# Mutating a minibinder against bis(5'-nucleosyl)-tetraphosphatase

The target is bis(5'-nucleosyl)-tetraphosphatase [asymmetrical] from Nitrososphaerota.

Target sequence: MIEETSAGVVIFRRENSKILFLLLNYPSGHWDFVKGKMEEGETTHQTAIRETREETGITDIVFLDDFEEWIKYNFQYHGELVNKKVVFFLAETKTEQVIISHEHLDYIWADYETAMEKTTFDNAKSILTKSKELLGKTLQL

Starting binder: QRVGIYVTMTEAQLEEFKRQNPRLIRRVKRIEPLPDGVTFIFAIRDRRPFIDDIIQTAAQAGYVVDVFEEERR

Computed backbone of the complex, before any changes:
Amino acid sequence: MIEETSAGVVIFRRENSKILFLLLNYPSGHWDFVKGKMEEGETTHQTAIRETREETGITDIVFLDDFEEWIKYNFQYHGELVNKKVVFFLAETKTEQVIISHEHLDYIWADYETAMEKTTFDNAKSILTKSKELLGKTLQL
Amino acid sequence: QRVGIYVTMTEAQLEEFKRQNPRLIRRVKRIEPLPDGVTFIFAIRDRRPFIDDIIQTAAQAGYVVDVFEEERR
């Protein structure tokens, strides 16, 4: 049995009275958040920070407390069971400029409705919904 | 060497998957049907982030998922 952990982050920024979420276009053509596998010796927050820097060039994310959403599932690798966990955080940046890595096709800063339309997988849509709910509470609407 | 993903899905589920994920299907080098599932073979050598998204979606939908590397090219 193999244990594997990844960390990702829903990154948002404020533009006037709007909240914009960062989505990346992966080589498959799907839109999703920053995420990646945890390296030896990292905490999940450190993983999220590193992946954000590597994939977007953003270095100033500030995590919101009370957002920690875990996704857990199993699969097999060469027939061996893998217990996979992915944690998503929510973080604000003041950086507008994104410098995507060679591994991504594009990026977008999207309002909630556009982000819901663009995200491909149900789990990403679920994470986005929970992000909107917390921001509504934290920002008093 | 190429990444393969075996997924326990029916023919009807495969056709629905193709309809909902046209860009992903274009990334598949070949599809190998089996009596109780299908194998997707990709033209990539290593497990990449979008492969992880496919694995997660299929596993959370209740399919059995097995990831392997295929020797050739």

All structures and changes in binding described here are computational predictions, not measurements.

## Design 1: Phe50→Lys + Val65→Leu

The binder's helical Phe50 grazes target Ser28, while its strand residue Val65 rests on target Phe75 and makes a backbone hydrogen bond with target Gln76. Together, the mutations are predicted to impair binding severely. No reliable pose emerges, so neither can be singled out.

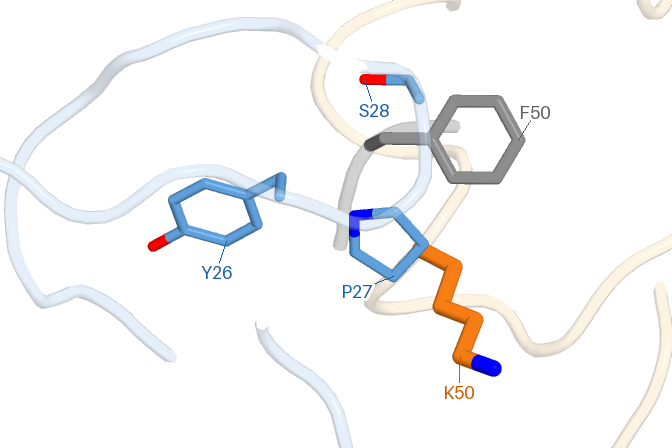
Phe50→Lys overlaid on the earlier pose near Tyr26, Pro27 and Ser28, with the old side chain gray, the new one orange and target residues blue. Only one of the repeated predictions is pictured each time, with dashes for its possible hydrogen bonds; the text follows the consensus of the predictions, so the two can differ.

## Design 2: Val67→Ser + Phe68→Asn

Binder Val67 lies against target Phe75 and Tyr77 and pairs its backbone with target Gln76 and His78; binder Phe68 only brushes His78. This design ranks far worse, with no dependable pose. Small polar residues may offer too little surface to the target's aromatic rings.

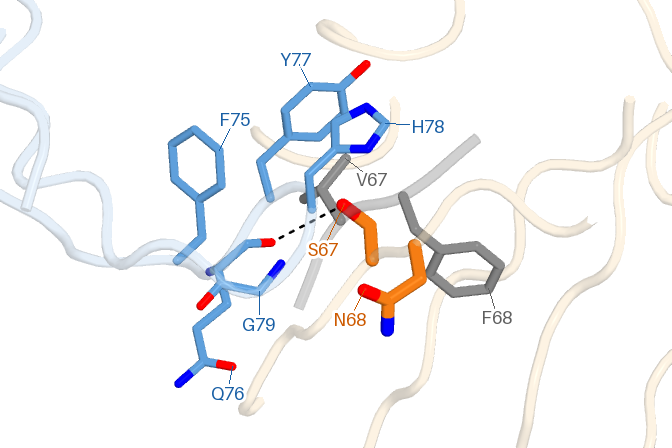
Val67→Ser + Phe68→Asn beside target residues Phe75 through Gly79.

## Design 3: Arg23→Leu + Val64→Gln + Val65→Gln

Binder Arg23 contacts target Gly29, Val64 skims target Gln76, and Val65 sits on target Phe75. The trio is predicted to be very damaging, and the pose is uncertain. Losing two valines, which favor strands, could unsettle the backbone pairing.

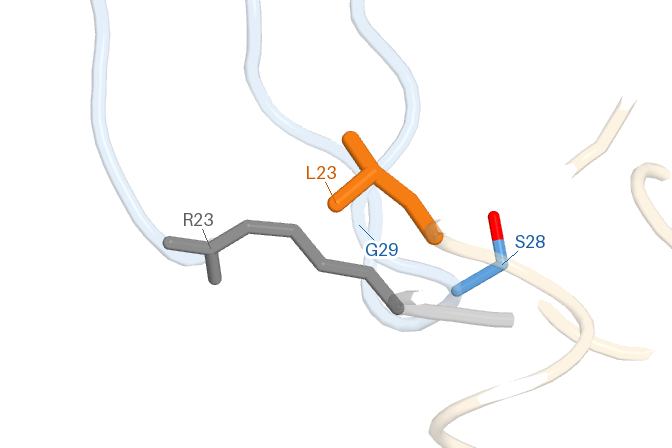
Arg23→Leu near target Ser28 and Gly29.

## Design 4: Gln56→Met + Glu69→Val

Binder Gln56 leans on target Tyr73, and Glu69 hydrogen-bonds to target Tyr77 and His78. Making both hydrophobic is predicted to be very harmful. The model cannot place this binder with confidence; one possible cost is that valine has no side-chain hydrogen bonds to offer.

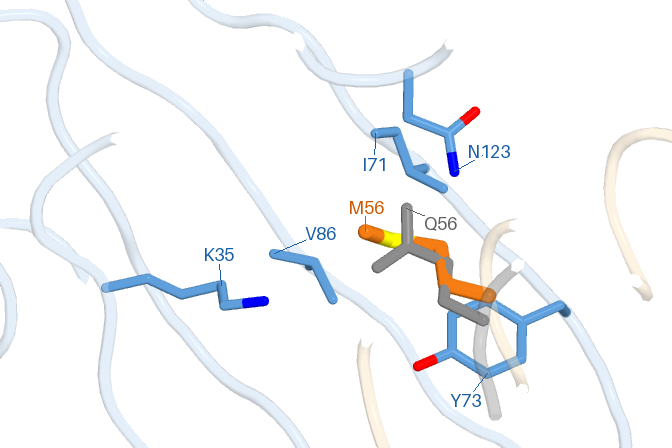
Gln56→Met near target Lys35, Ile71 and Tyr73.

## Design 5: Arg48→Pro + Gln56→Arg

Binder Arg48 has no lasting target contact, whereas Gln56, in the same helix, touches target Tyr73. The pair ranks much worse and yields no convincing complex. Proline might disturb the helix, or the new arginine might be repelled by target Lys35.

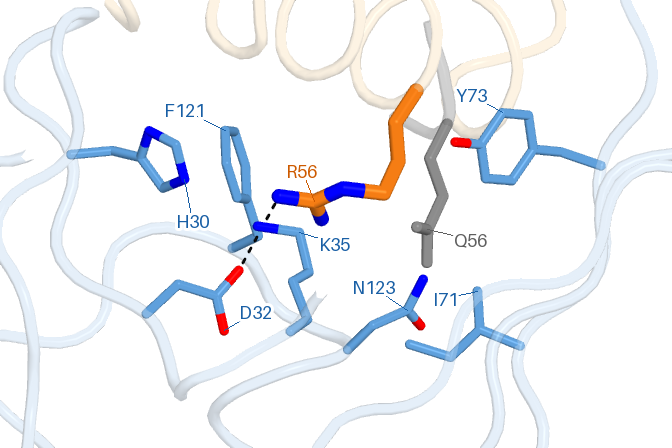
Gln56→Arg near target Asp32, Lys35 and Tyr73.

## Design 6: Arg27→Ala + Phe50→Leu

In the starting binder, Arg27 lies against target Pro27 and Phe50 just reaches target Ser28. These mutations are predicted to improve binding, and both enter the best design so far.

Binder Ala27 almost lets go of target Pro27, and Leu50 takes over that contact. Binder Phe68 also settles against target His78. Leucine plausibly suits the nonpolar proline ring, though the two mutations are not tested separately.

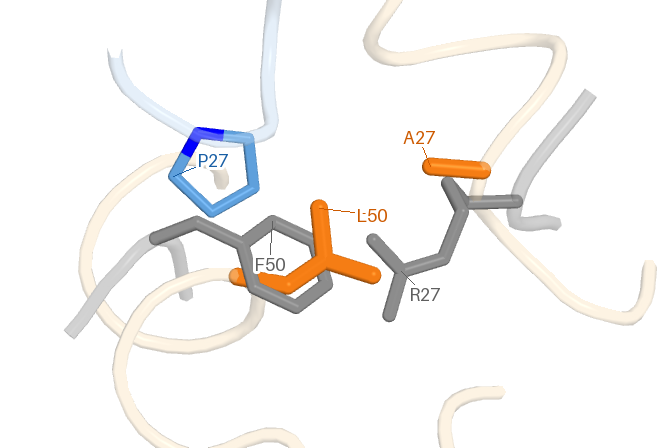
Phe50→Leu + Arg27→Ala around target Pro27, with the old binder overlaid on the new pose.

## Design 7: Gln56→Glu

Binder Gln56, which contacts target Tyr73, gives way to an acidic residue of similar shape. The mutation is predicted to be advantageous and is carried forward.

Glu56 keeps the Tyr73 contact and adds a salt bridge to target Lys84, the likely source of the gain. Nearby, binder Asp53 trades a hydrogen bond to target His30 for contact with target Tyr26 and Pro27.

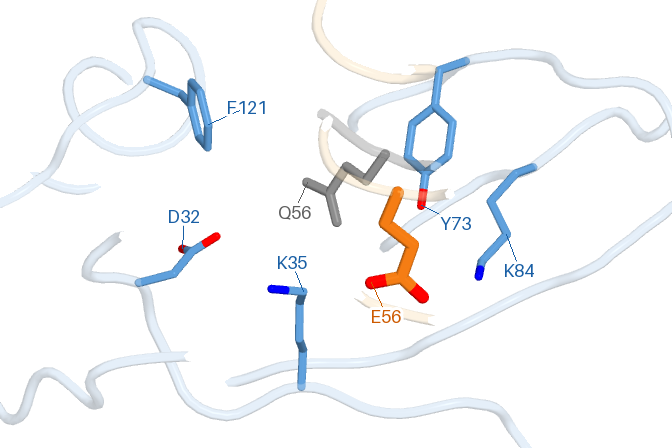
Gln56→Glu among target Lys35, Tyr73 and Lys84.

## Design 8: Ile55→Val

Binder Ile55 presses on target Phe75, and valine is one carbon shorter. This design ranks far below the best design so far.

Val55 still reaches Phe75, but binder Ala59 loses that ring, and Glu56 switches from target Lys84 to Lys35. Looser packing is a plausible cause, although the contacts hardly explain so large a drop.

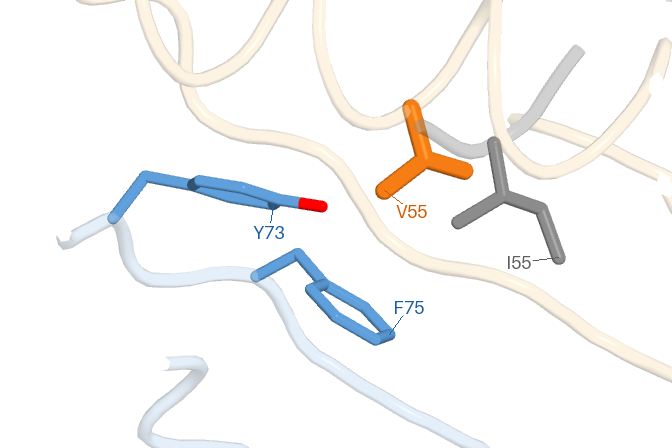
Ile55→Val beside target Tyr73 and Phe75.

## Design 9: Leu24→Lys + Glu56→Leu

Binder Leu24 rests on target Ser28, while Glu56 touches target Tyr73 and pairs with target Lys84. The model predicts severe harm to binding and finds no trustworthy pose. Leucine cannot form the salt bridge, and the new lysine may add to the cost.

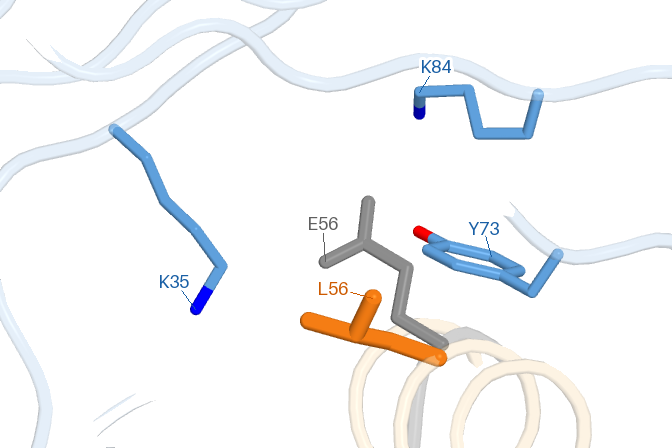
Glu56→Leu overlaid on the earlier pose near target Lys35, Tyr73 and Lys84.

## Design 10: Asp53→Asn + Glu69→Ile

Binder Asp53 nestles against target Tyr26, Pro27 and Ser28, hydrogen-bonding to the serine's side chain and backbone. Binder Glu69 hydrogen-bonds to target Tyr77 and His78. Removing both charges is predicted to be highly damaging and leaves the pose unresolved. Two separate polar anchors may be weakened at once.

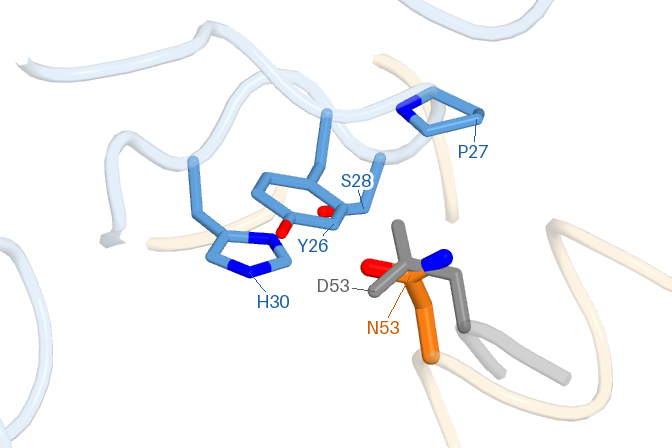
Asp53→Asn near target Tyr26, Pro27, Ser28 and His30.

## Design 11: Thr57→Ile + Glu69→Leu

Binder Thr57 meets target Phe121, and Glu69 both packs against and hydrogen-bonds to target Tyr77. The combination ranks far worse.

Ile57 keeps the Phe121 contact, but Leu69 only skims target Tyr77 and His78. The lost hydrogen bonds probably contribute, which fits the poor showing of the designs with valine or isoleucine at binder position 69.

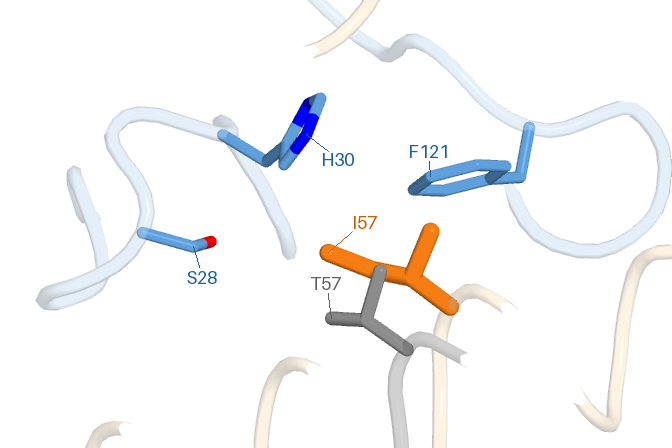
Thr57→Ile near target Ser28, His30 and Phe121.

## Design 12: Thr57→Ile + Phe68→Tyr

Here binder Thr57, next to target Phe121, changes along with Phe68, which lies on target His78. The mutations are predicted to impair binding.

Both new residues keep those partners, but binder Asp53 slips from target Tyr26 and Pro27 toward His30. Asp53 also loses Pro27 in Design 11, so the bulkier isoleucine may be nudging the helix.

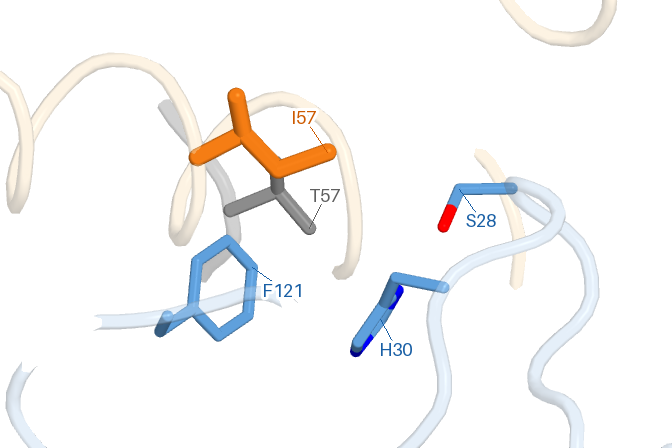
Thr57→Ile with target Ser28, His30 and Phe121.

## Design 13: Ala59→Met + Glu69→Leu

Binder Ala59 sits against target Tyr73 and Phe75, and Glu69 holds target Tyr77 and His78. This pair is predicted to be very harmful, with no credible pose. Methionine may crowd the rings, but losing Glu69 could be enough by itself.

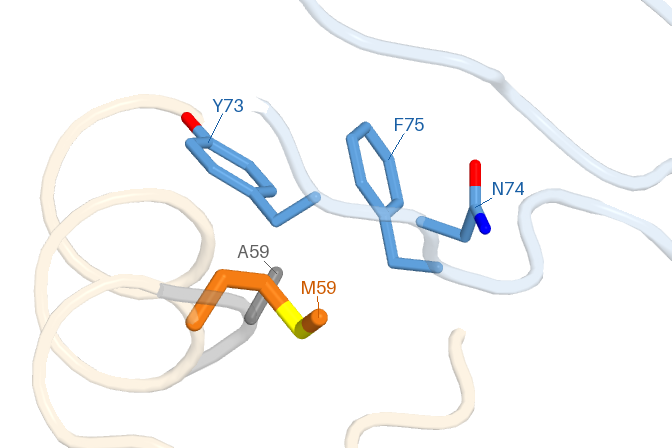
Ala59→Met beside target Tyr73, Asn74 and Phe75.

## Design 14: Gln20→Tyr + Asp66→Tyr

Binder Gln20 brushes target Thr120 and Phe121, and Asp66 lightly touches target Gln76. With tyrosine at both positions, the design ranks much worse.

The new rings pack against target Thr120 and Gln76, respectively, while binder Val67 loses target Phe75. Extra contact at the edges may come at the expense of a central one.

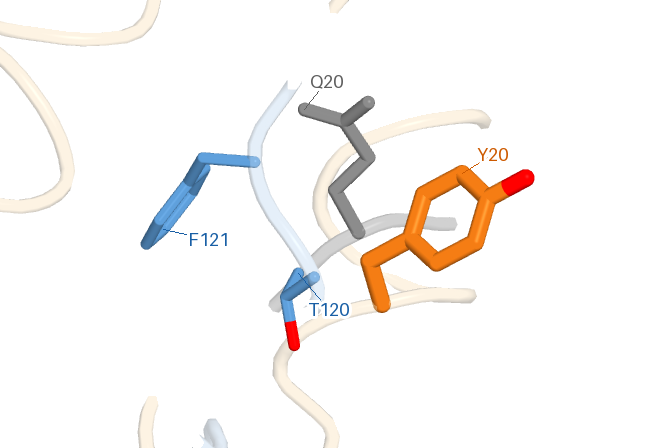
Gln20→Tyr near target Thr120 and Phe121.

## Design 15: Ala27→Glu + Phe68→Tyr

Binder Ala27 now has no consistent target contact, and Phe68 rests on target His78. The mutations are predicted to be helpful, and both join the best design so far.

Glu27 stays clear of the target and Tyr68 remains on His78, so the contacts do not explain the gain. The result does point toward Ile57 as the liability in Design 12.

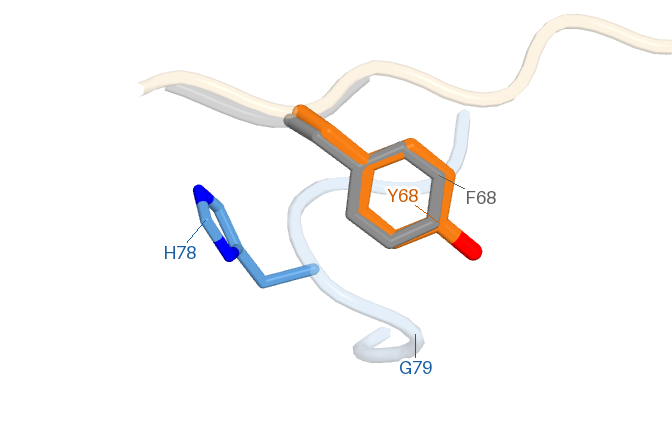
Phe68→Tyr beside target His78 and Gly79.

## Design 16: Phe40→Leu + Pro49→Arg + Gln60→Leu

Binder Phe40 makes no regular contact with the target, Pro49 touches target Glu103, and Gln60 touches target Tyr73. This design ranks better, and all three mutations are kept.

Arg49 forms salt bridges with target Glu51 and Glu55, hydrogen-bonds to target Lys35's backbone and to Glu103, and lies along target Tyr26 and Pro27. Leu60 spans target Tyr73 and Phe121, while Leu40 remains out of contact. A long cation in an acidic pocket and a leucine between rings could both help, but neither is isolated.

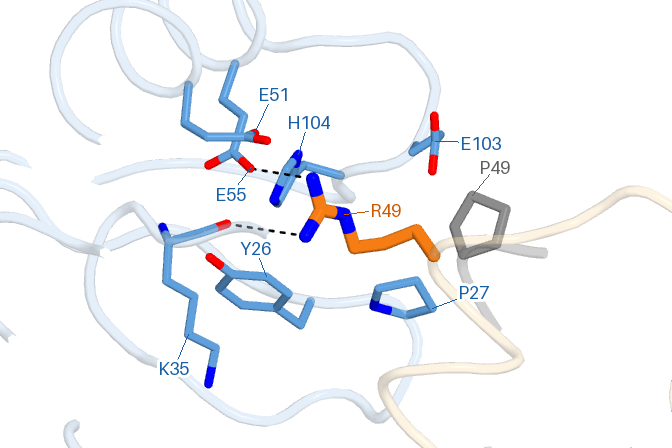
Pro49→Arg among target Tyr26, Pro27, Lys35, Glu51, Glu55 and Glu103.

## Design 17: Ala59→Gly

Binder Ala59 puts its methyl group against target Tyr73. Removing it is predicted to be tolerated, with essentially no change in rank, so the best design so far keeps alanine.

Gly59 only grazes target Tyr73 and Asn74, and binder Arg49 loses its backbone hydrogen bond to target Glu103. Neither the methyl nor that bond seems to contribute much.

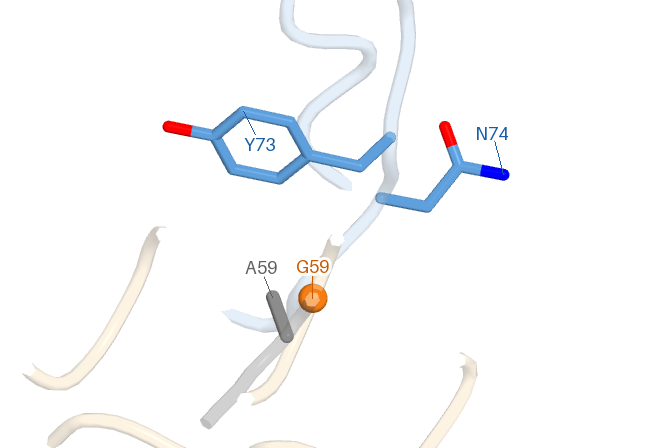
Ala59→Gly near target Tyr73 and Asn74.

## Design 18: Gln20→Ile + Arg49→Asn + Asp52→Ile

Binder Gln20 skims target His30, Arg49 pairs with target Glu51 and Glu55, and Asp52 pairs with target Lys37. Replacing all three is predicted to impair binding.

Asn49 keeps only a contact with target Glu103, Ile52 disengages, and Ile20 remains peripheral. The lost salt bridges are the likeliest cause, though the two charged positions cannot be weighed separately.

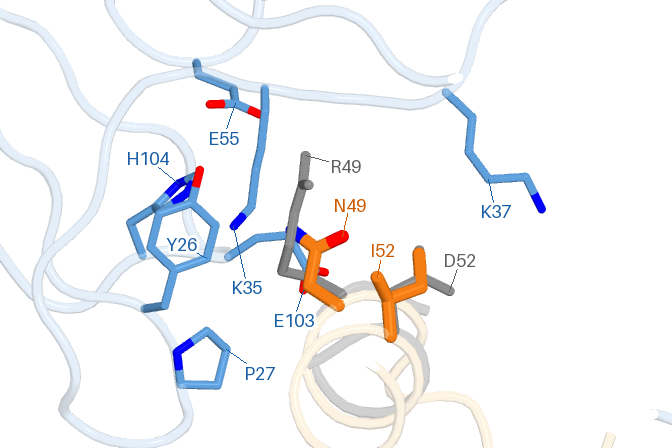
Arg49→Asn + Asp52→Ile near target Lys35, Lys37, Glu55 and Glu103.

## The final design

Design 16 is the best overall. It ranks far better than the start and has a confidently modelled interface. Relative to the start, it carries Arg27→Glu + Phe40→Leu + Pro49→Arg + Phe50→Leu + Gln56→Glu + Gln60→Leu + Phe68→Tyr.

Final binder: QRVGIYVTMTEAQLEEFKRQNPRLIREVKRIEPLPDGVTLIFAIRDRRRLIDDIIETAALAGYVVDVYEEERR

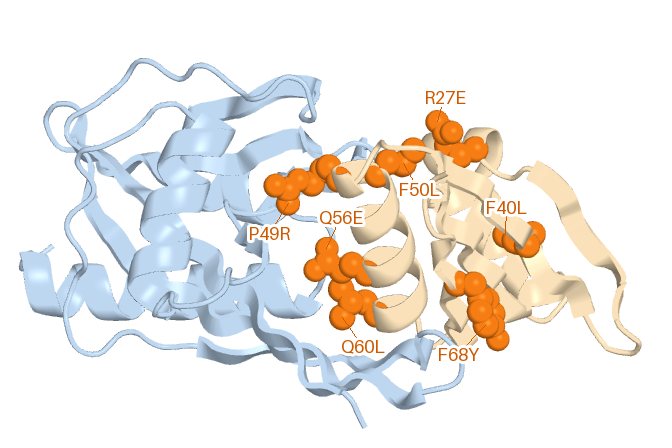
The final complex, with the target pale blue, the binder pale orange and side chains that differ from the start as orange spheres.

## What this target wants from a binder

The predictions favor a binder strand paired with the target's Gln76–His78 backbone. Valines at binder positions 65 and 67 cover target Phe75 and Tyr77, an aromatic residue at 68 lies on target His78, and Glu69 hydrogen-bonds to Tyr77.

On the binder's main contact helix, they favor complementary charges: Arg49 for target Glu51 and Glu55, Asp52 for target Lys37, and Glu56 for a target lysine, which is Lys35 in the final model. Binder Asp53 supplies hydrogen bonds to target Ser28. Nonpolar packing comes from binder Leu50 on target Pro27, Ile55 on target Phe75, and Leu60 on target Tyr73 and Phe121. Binder position 59 accepts alanine or glycine.

The clearest change to avoid is shortening binder Ile55. Mutations seen only in combination give weaker warnings: the predictions disfavor replacing the binder's strand valines, putting hydrophobic residues in place of Glu56 or Glu69, swapping Thr57 for isoleucine, and adding bulky rings at positions 20 and 66.